# Recognition of a Basic, Partly Greasy Surface: A Nanobody Against a HicA Toxin

The target was a bacterial HicA family toxin from a type II toxin-antitoxin system, possibly one domain of it. The binder was a nanobody of 120 residues. Both are numbered sequentially along the chains shown, so the nanobody numbers follow no antibody scheme.

Target sequence: MGLTLKLREAERLLRRLGWEQAGDAKDLIWLYRAADGRMLLRTRMSKGRGDMKGNVASKFRAQLRLTEAEMREALADRLNDEDYLALLHRKGLA

Starting binder sequence: EVQLVESGGGLVQAGGSLRLSCAASGFEDDDHWMTWYRQAPGKEREWVAAIFSEDSPEYADSVKGRFTISRDNSKNTVYLQMNSLKPEDTAVYYCNVEEAEDNDKIKTYWGQGTQVTVSS

Computed backbone of the complex, before any changes:
């Protein structure tokens, strides 16, 4: 049984963590870049209102490289962009 | 077993065109990014273009306007149409898929690569 996440909450989370929106297609593309501009991570979500559910939410979280506990902290505004970058470094991803 | 097989590389004069294909098999669905990378001799592998759905292509600045990525989900194949080729585009081109798994893991798959050589 997967996590349910509102699309507006996901968008706010991405912006807070330092992800950048790219493109204007039906599926919103989000990119996370290193300080030197290299594209490190990418994810997508649908435009509009509603929820991510089941596998979609789980794939979204995995693409952000967050555990369930880390995702909970991020959604509660207890993991900011600096914390996220540090977390990625500890995971060997940045 | 997951497999990615690139094809369509070759030798072409500057200004010419090539179309690369990446046939994917062994995936359970089409819910994943398909990405082209390239690596020139003595350089690090660099990102070229990516697509999740047919509506959402993304390009590196160096190829924007010249390359077009597209996807045919009925054949589980992604294409890279390369126009206005330059000697700087000479590289081995690799297809890549990243598949999200439970437990925060991403599985990464690479094809064998296809050589593109652009002569001046």
């Amino acid at each position: 049984m997967g996590l349910t996440l509102k699309l507006r909450e996901a968008e706010r989370l991405l912006r807070r963590l330092g992800w950048e929106q790219a493109g204007d297609a039906k599926d919103l593309i989000w990119l996370y870049r290193a300080a030197d501009g290299r594209m490190l991570l990418r994810t997508r979500m649908s435009k509009g209102r509603g929820d991510m559910k089941g596998n979609v939410a789980s794939k979204f979280r995995a693409q952000l490289r967050l555990t369930e506990a880390e995702m909970r902290e991020a959604l509660a505004d207890r993991l900011n962009d600096e914390d996220y970058l540090a977390l990625l470094h500890r995971k060997g991803l940045a | 077993e997951v497999q990615l097989v690139e094809s369509g590389g070759g030798l072409v004069q500057a200004g010419g065109s090539l179309r690369l294909s990446c046939a994917a098999s062994g995936f359970e669905d089409d819910d994943h990014w398909m990405t082209w990378y390239r690596q020139a001799p003595g350089k690090e592998r660099e990102w070229v273009a990516a697509i999740f759905s047919e509506d959402s292509p993304e390009y590196a600045d160096s190829v924007k306007g010249r390359f077009t990525i597209s996807r045919d989900n009925s054949k589980n194949t992604v294409y890279l149409q390369m126009n206005s080729l330059k000697p700087e585009d000479t590289a081995v081109y690799y297809c890549n898929v990243e598949e999200a798994e439970d437990n925060d893991k991403i599985k990464t798959y690479w094809g064998q690569g296809t050589q593109v050589t652009v002569s001046s």

Every structure and every effect on binding described here came from computation, not from the bench.

The site on the target is rich in positive charge. R42 and R44 lie on strands, K59 and R61 on a helix, and R38 and R65 in loops. Among them are nonpolar side chains: I29 and L31 on strands, M39 in a loop and A62 on the helix. In the starting model, the binder met the charges with acids, D31 in CDR1 and E98 and D104 in CDR3. W33 of CDR1 covered I29, R42 and T43, while I106 of CDR3 rested on A62 and R65.

Each round placed one or more replacements on the reference, meaning the best design so far, and was judged against it.

## 1. W33->I / F52->Y / E58->F

The W33->I/F52->Y/E58->F variant's predicted grip on the target was much tighter than before, and all three replacements were carried forward. Position 33 is in CDR1; 52 and 58 are in CDR2. I33 kept W33's contacts with the target's I29, R42 and T43 and reached R44 as well. Y52 held F52's place against R44, added a hydrogen bond to it, and touched L28 and I29. At 58, an acid resting on I29 gave way to an aromatic ring against A22 and L31. A nonpolar ring probably suits that greasy patch better than a charge does, but the three changes were not tested apart.

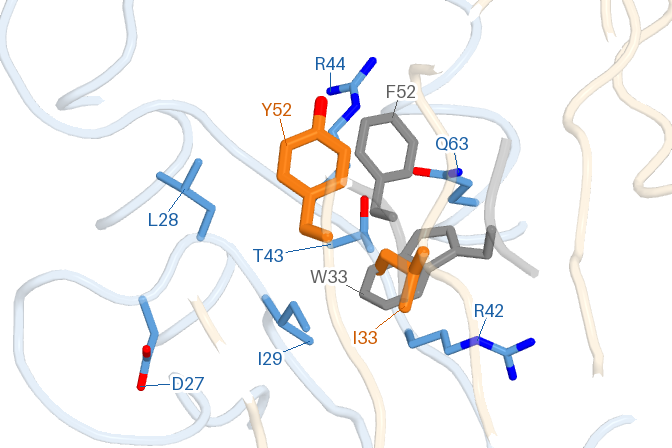
Close-up of W33->I and F52->Y beside target residues I29, R42, T43 and R44, with old side chains in gray, new ones in orange and the target in blue. Only one of the repeated predictions is pictured each time, with dashes for its possible hydrogen bonds; a bond that most other predictions lack is treated as absent in the text.

## 2. D31->E / Y52->K / F58->P

According to the prediction, D31->E/Y52->K/F58->P made the binder far worse at holding the target, so the reference stood. In CDR1, E31 preserved D31's salt bridge with the target's R44. In CDR2, K52 still lay against R44 but replaced a tyrosine's hydrogen bond with a second positive charge, and P58 swapped F58's contact with L31 for one with I29. The likeliest liability is the repulsion between K52 and R44, though the round cannot separate it from the other two changes.

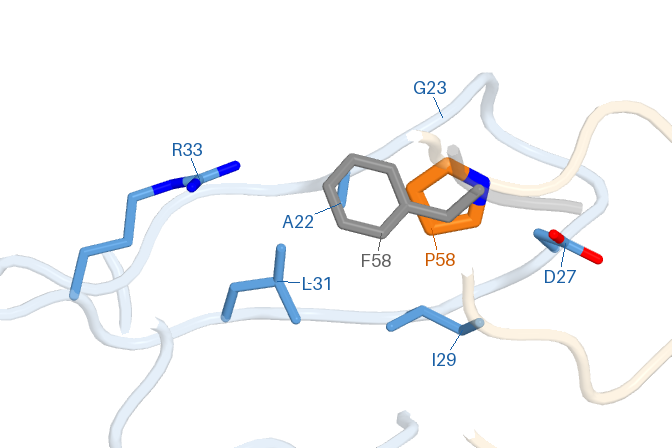
Close-up of F58->P beside target residues A22, I29 and L31.

## 3. E98->Q

Introducing E98->Q brought a large predicted decline in binding, and the replacement was dropped. In the reference, E98 of CDR3 lay against the target's R42 and formed a salt bridge with it. Q98 hydrogen-bonded to R65 instead, and the whole binder shifted. I33 lost I29, T43 and R44, while W47, a framework residue, moved onto G37 and R38. Glutamine is nearly the same size as glutamate but carries no charge, so the missing negative charge is the probable cause.

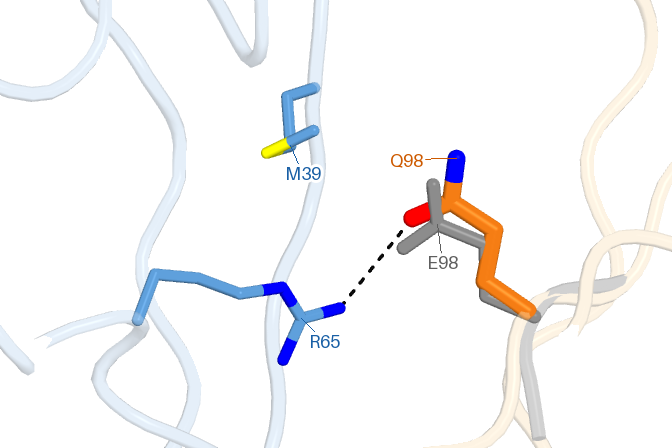
Close-up of E98->Q beside target residues M39 and R65, with the old binder laid onto the new pose.

## 4. I51->P / D104->L / I106->F

The modeled complex suggested that I51->P/D104->L/I106->F, versus the reference, greatly loosened binding to the target; none of the three was kept. I51 of CDR2 had only grazed the target's I29. In CDR3, D104 had formed a salt bridge with R61, and I106 had nestled against A62, Q63 and R65. The variant could not be placed on the target with any assurance, so its new contacts cannot be read. Leucine has no charge to offer R61, which may have hurt, but the share of each replacement is unknown.

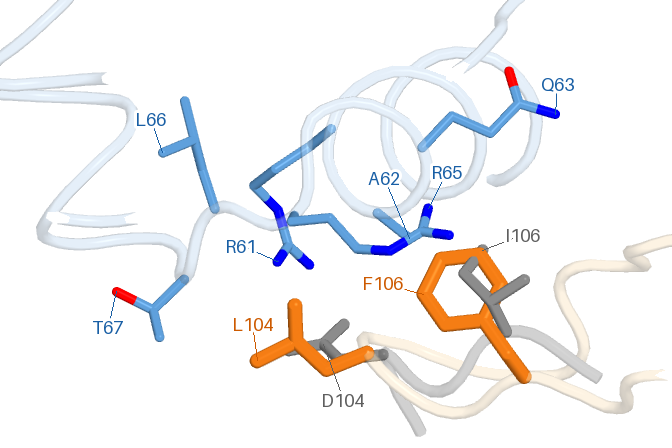
Close-up of D104->L and I106->F beside target residues R61, A62, Q63 and R65.

## 5. D31->N / F58->M / D102->E

Basically, D31->N/F58->M/D102->E pushed predicted binding sharply downward, and the reference was unchanged. In CDR1, N31 kept a hydrogen bond to the target's R44 where D31 had made a salt bridge. In CDR2, M58 held on to A22 and L31 and added I29. In CDR3, E102 brushed the target's N55 just as D102 had. The lost charge at 31 is the clearest chemical change beside an arginine, but the contacts alone do not account for so large a drop, and the three effects remain tangled.

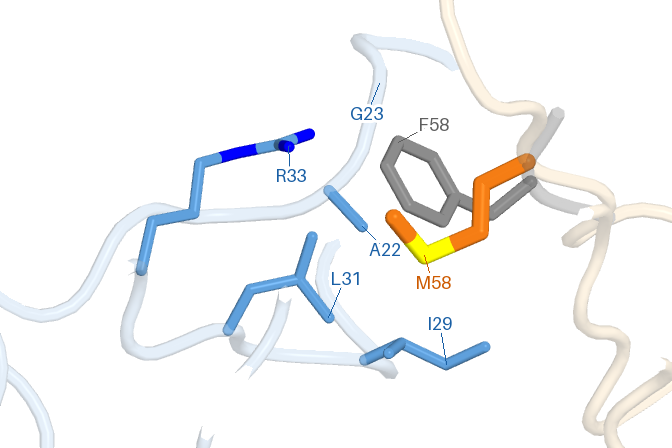
Close-up of F58->M beside target residues A22, I29 and L31.

## 6. D29->F

The D29->F variant's predicted grip on the target was looser than before, so D29 stayed. This CDR1 aspartate had formed a salt bridge with K59 on the target's helix. F29 found no lasting contact there. Phenylalanine has neither a charge nor a polar group to offer a lysine, which may explain the loss.

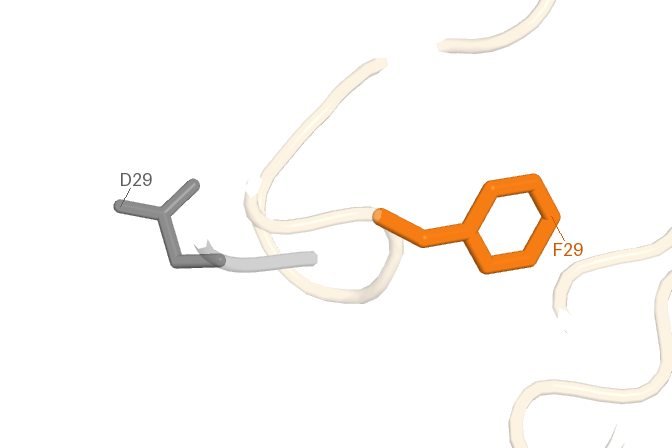
Close-up of D29->F, with the old binder laid onto the new pose and no target residue near enough to be drawn.

## 7. A100->T

According to the prediction, A100->T made the binder about as good at holding the target as the reference, neither better nor worse, and it was not carried forward. A100, in CDR3, lay against the target's K59. T100 kept that contact and added a hydrogen bond to Q63. An extra polar contact on a solvent-facing helix may simply replace one with water, which would leave little net gain.

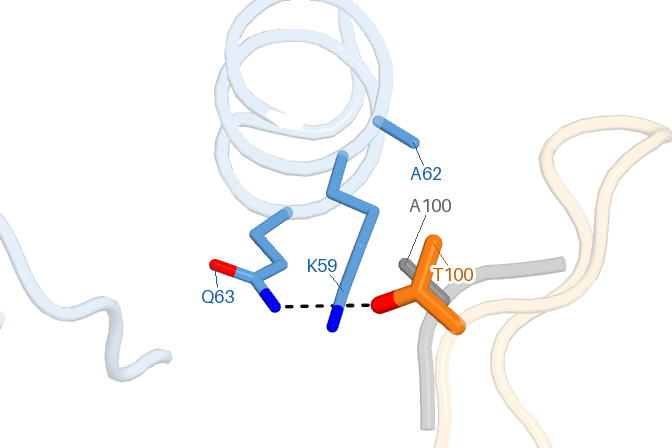
Close-up of A100->T beside target residues K59, A62 and Q63.

## 8. D29->K / T35->D / D104->P

Introducing D29->K/T35->D/D104->P produced a steep predicted decline in binding, and the reference held. Two of these positions, 29 and 35, lie in CDR1, and 104 lies in CDR3. Before the change, D29 paired with the target's K59, T35 hydrogen-bonded to R42, and D104 paired with R61. Afterward the model gave no trustworthy placement. K29 would set a positive charge where an acid had faced a lysine, and P104 has no charge for R61; either could have contributed, but the combination does not show which mattered.

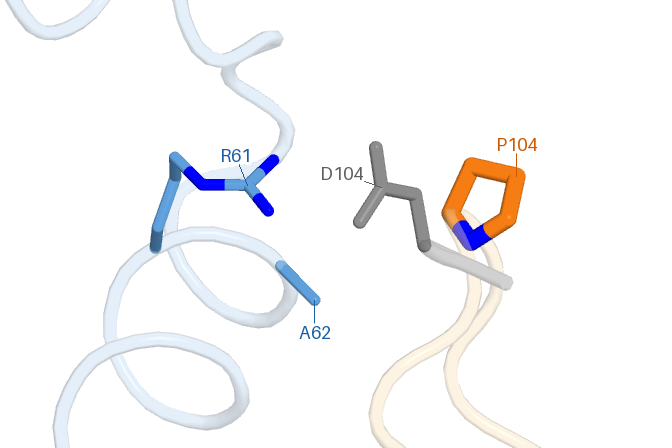
Close-up of D104->P beside target residues R61 and A62, with the variant laid onto the earlier design's pose.

## 9. E98->F

The modeled complex suggested that E98->F, versus the reference, loosened binding to the target by a wide margin, and E98 was retained. The glutamate's salt bridge with the target's R42 had no counterpart in the variant, whose position on the target could not be settled. An aromatic ring can lie against an arginine but cannot neutralize it, so charge again seems to be what this CDR3 position supplies.

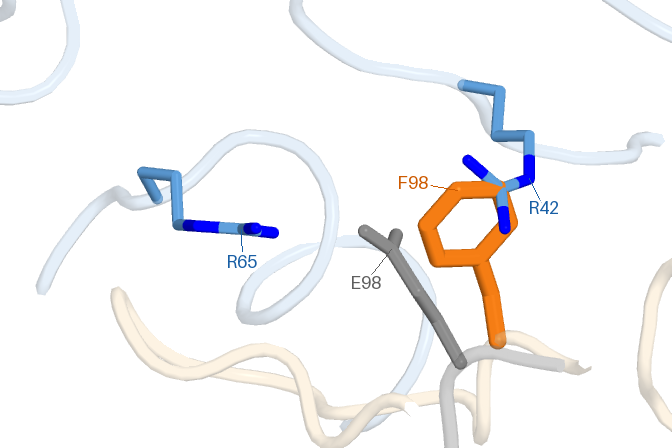
Close-up of E98->F beside target residues R42 and R65, with the variant laid onto the earlier design's pose.

## 10. T35->V

Basically, T35->V pushed predicted binding upward, and V35 joined the reference. T35, in CDR1, had hydrogen-bonded to the target's R42. V35 gave up that bond and rested on M39 and R42 instead. Nearby, Y37 also lost a hydrogen bond to R42, while the backbone of N96 in CDR3 gained one; Y52 exchanged L28 for D27. Valine is close to threonine in size but nonpolar, so the gain plausibly comes from a better match to M39, with R42 still held by other parts of the binder.

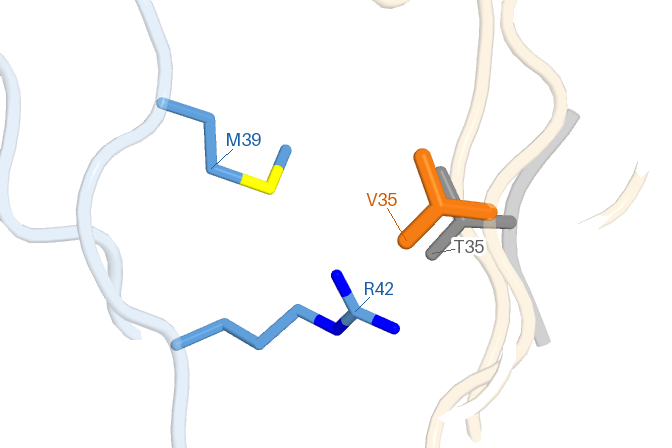
Close-up of T35->V beside target residues M39 and R42.

## 11. D55->E

The D55->E variant's predicted grip on the target was about as tight as before, and the reference was left alone. D55, in CDR2, only skimmed the target's A25, and E55 did the same. The charge was preserved and the contact was marginal, so a neutral result is unsurprising.

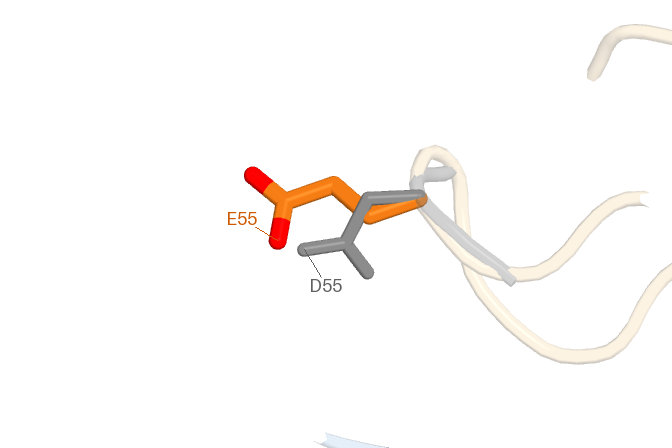
Close-up of D55->E, with no target residue near enough to be drawn.

## 12. S56->K

According to the prediction, S56->K made the binder worse at holding the target, so S56 remained. This CDR2 serine lay lightly near A25, D27 and I29 of the target. K56 formed a new salt bridge with D24, but other contacts disappeared: D31's salt bridge with K59, the N96 backbone's hydrogen bond to R42, and Y52's contact with D27. One new ion pair apparently did not repay those losses, and added positive charge is a doubtful asset against so basic a surface.

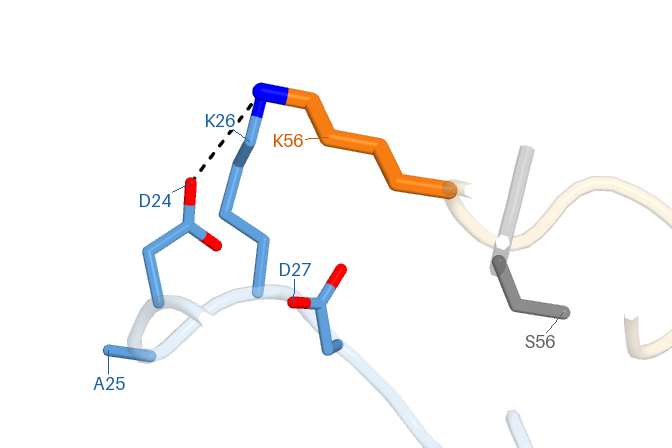
Close-up of S56->K beside target residues D24, A25 and D27.

## 13. E98->Q

Introducing E98->Q, this time on the reference carrying V35, again led to a large predicted decline in binding, and it was rejected. Here E98 formed salt bridges with both R42 and R65 of the target. With Q98, no dependable placement emerged. The loss of the negative charge between two arginines is the simplest explanation, and it agrees with the earlier test.

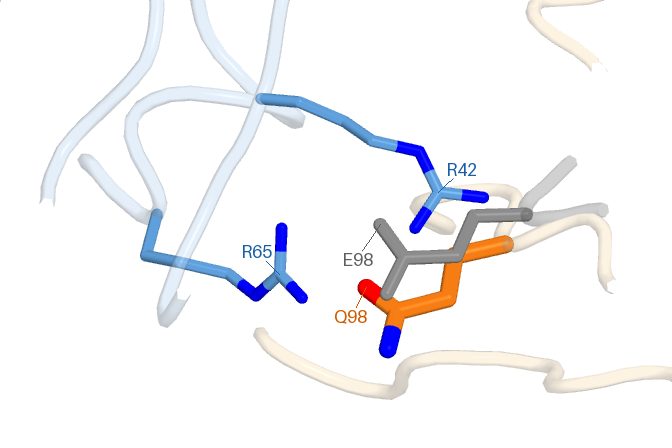
Close-up of E98->Q beside target residues R42 and R65, with the variant laid onto the earlier design's pose.

## 14. I33->F

The modeled complex suggested that I33->F, versus the reference, loosened binding to the target severely, and I33 was kept. F33 stayed on the target's I29, R42 and T43 but lost R44. Around it, Y52 left I29, the N96 backbone lost its hydrogen bond to R42, and the binder's framework residue E44 came near the target's D36, acid beside acid, while pairing with R38. The larger ring probably fits less well than isoleucine in this central CDR1 position.

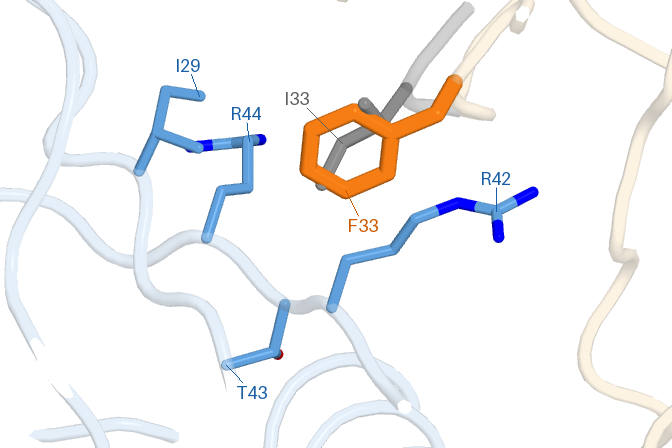
Close-up of I33->F beside target residues I29, R42, T43 and R44.

## 15. S56->I

Basically, S56->I pushed predicted binding far downward, and it was not adopted. I56 settled against the target's L28, a contact S56 had lacked. Meanwhile V35 lost M39, and Y52 traded D27 for L28. The bulkier side chain may have disturbed its neighbors, but these modest changes do not fully explain the size of the drop.

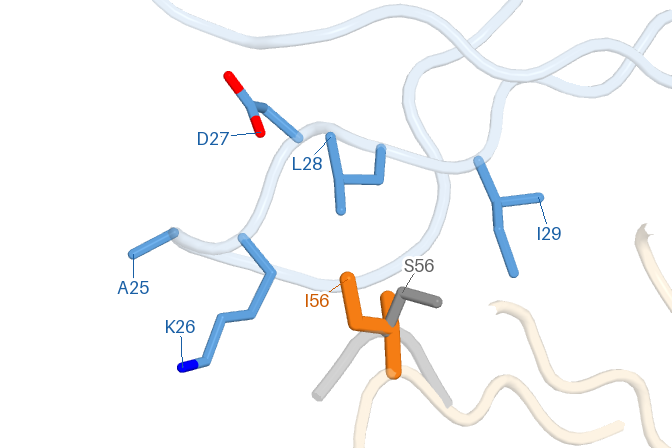
Close-up of S56->I beside target residues A25, D27, L28 and I29.

## 16. D55->Y

The D55->Y variant's predicted grip on the target was neither clearly tighter nor clearly looser than before, and D55 stayed. Y55 skimmed A25 much as the aspartate had. Elsewhere, the side chain of W47 gained a hydrogen bond to the backbone of the target's G37. Neither a larger ring nor the loss of charge seemed to matter at this edge of CDR2.

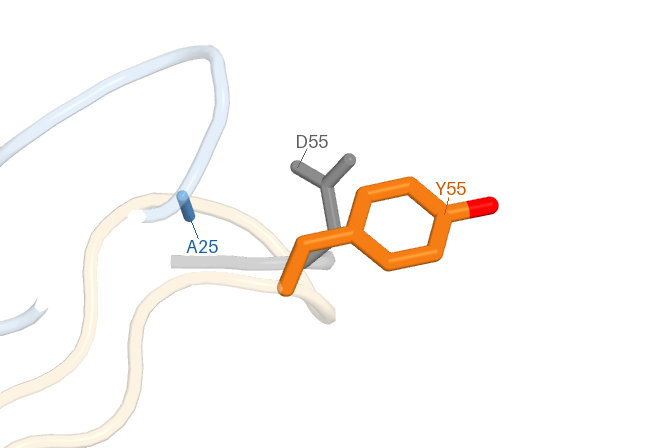
Close-up of D55->Y beside target residue A25.

## 17. D29->Y

According to the prediction, D29->Y made the binder no better or worse at holding the target, and the reference was retained. Y29 gave up the aspartate's salt bridge with the target's K59 and found no lasting contact of its own. D31 also lost K59, though its backbone gained a hydrogen bond to R44, and F58 reached G23. These small exchanges may have balanced out.

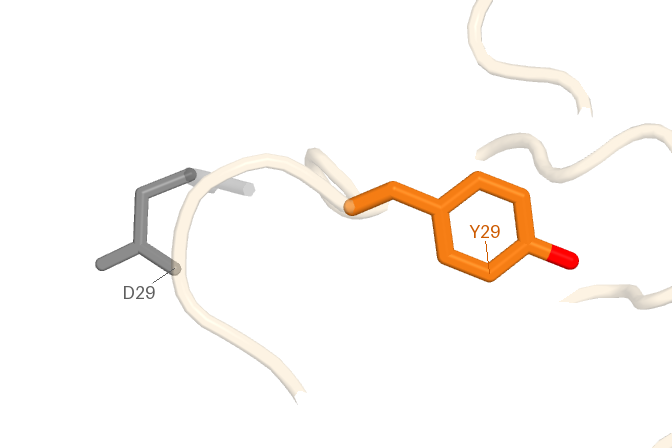
Close-up of D29->Y, with the old binder laid onto the new pose and no target residue near enough to be drawn.

## The resulting design

The best design overall was the reference from round 10, carrying W33->I, F52->Y, E58->F and T35->V. Its binding was predicted to be far better than the starting design's, with moderate confidence in the modeled interface.

Final binder sequence: EVQLVESGGGLVQAGGSLRLSCAASGFEDDDHIMVWYRQAPGKEREWVAAIYSEDSPFYADSVKGRFTISRDNSKNTVYLQMNSLKPEDTAVYYCNVEEAEDNDKIKTYWGQGTQVTVSS

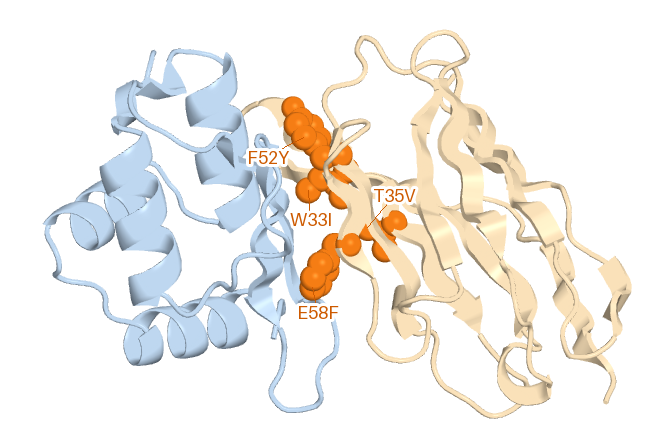
The whole final complex, with the target in pale blue, the binder in pale orange and the side chains that differ from the start as orange spheres.

## What this target wants from a binder

The predictions favor an acid at the center of the arginine cluster. E98, facing R42 and R65, was the clearest requirement: glutamine failed there in two settings and phenylalanine in one. D31 and D104 also pair with basic residues, but their replacements were tested only in groups, so their importance is likely rather than shown.

Between the charges, the predictions favor compact nonpolar side chains in CDR1. Isoleucine at 33 outperformed phenylalanine in a direct test, and valine at 35 outperformed threonine. In CDR2, tyrosine at 52 and phenylalanine at 58 suit R44 and the A22/L31 patch, though both arrived together with I33.

Position 56 is best left as a small serine, since both lysine and isoleucine were predicted to weaken binding. Positions 55 and 100 tolerated the changes tried. Position 29 accepted tyrosine but not phenylalanine, in slightly different references, so its salt bridge with K59 looks helpful rather than essential.

The main things to avoid are losing the charge at 98, placing positive charge near the target's arginines and lysines, and crowding position 33. A new contact is also no guarantee of a gain: the added hydrogen bond at 100 and the added salt bridge at 56 brought no predicted improvement.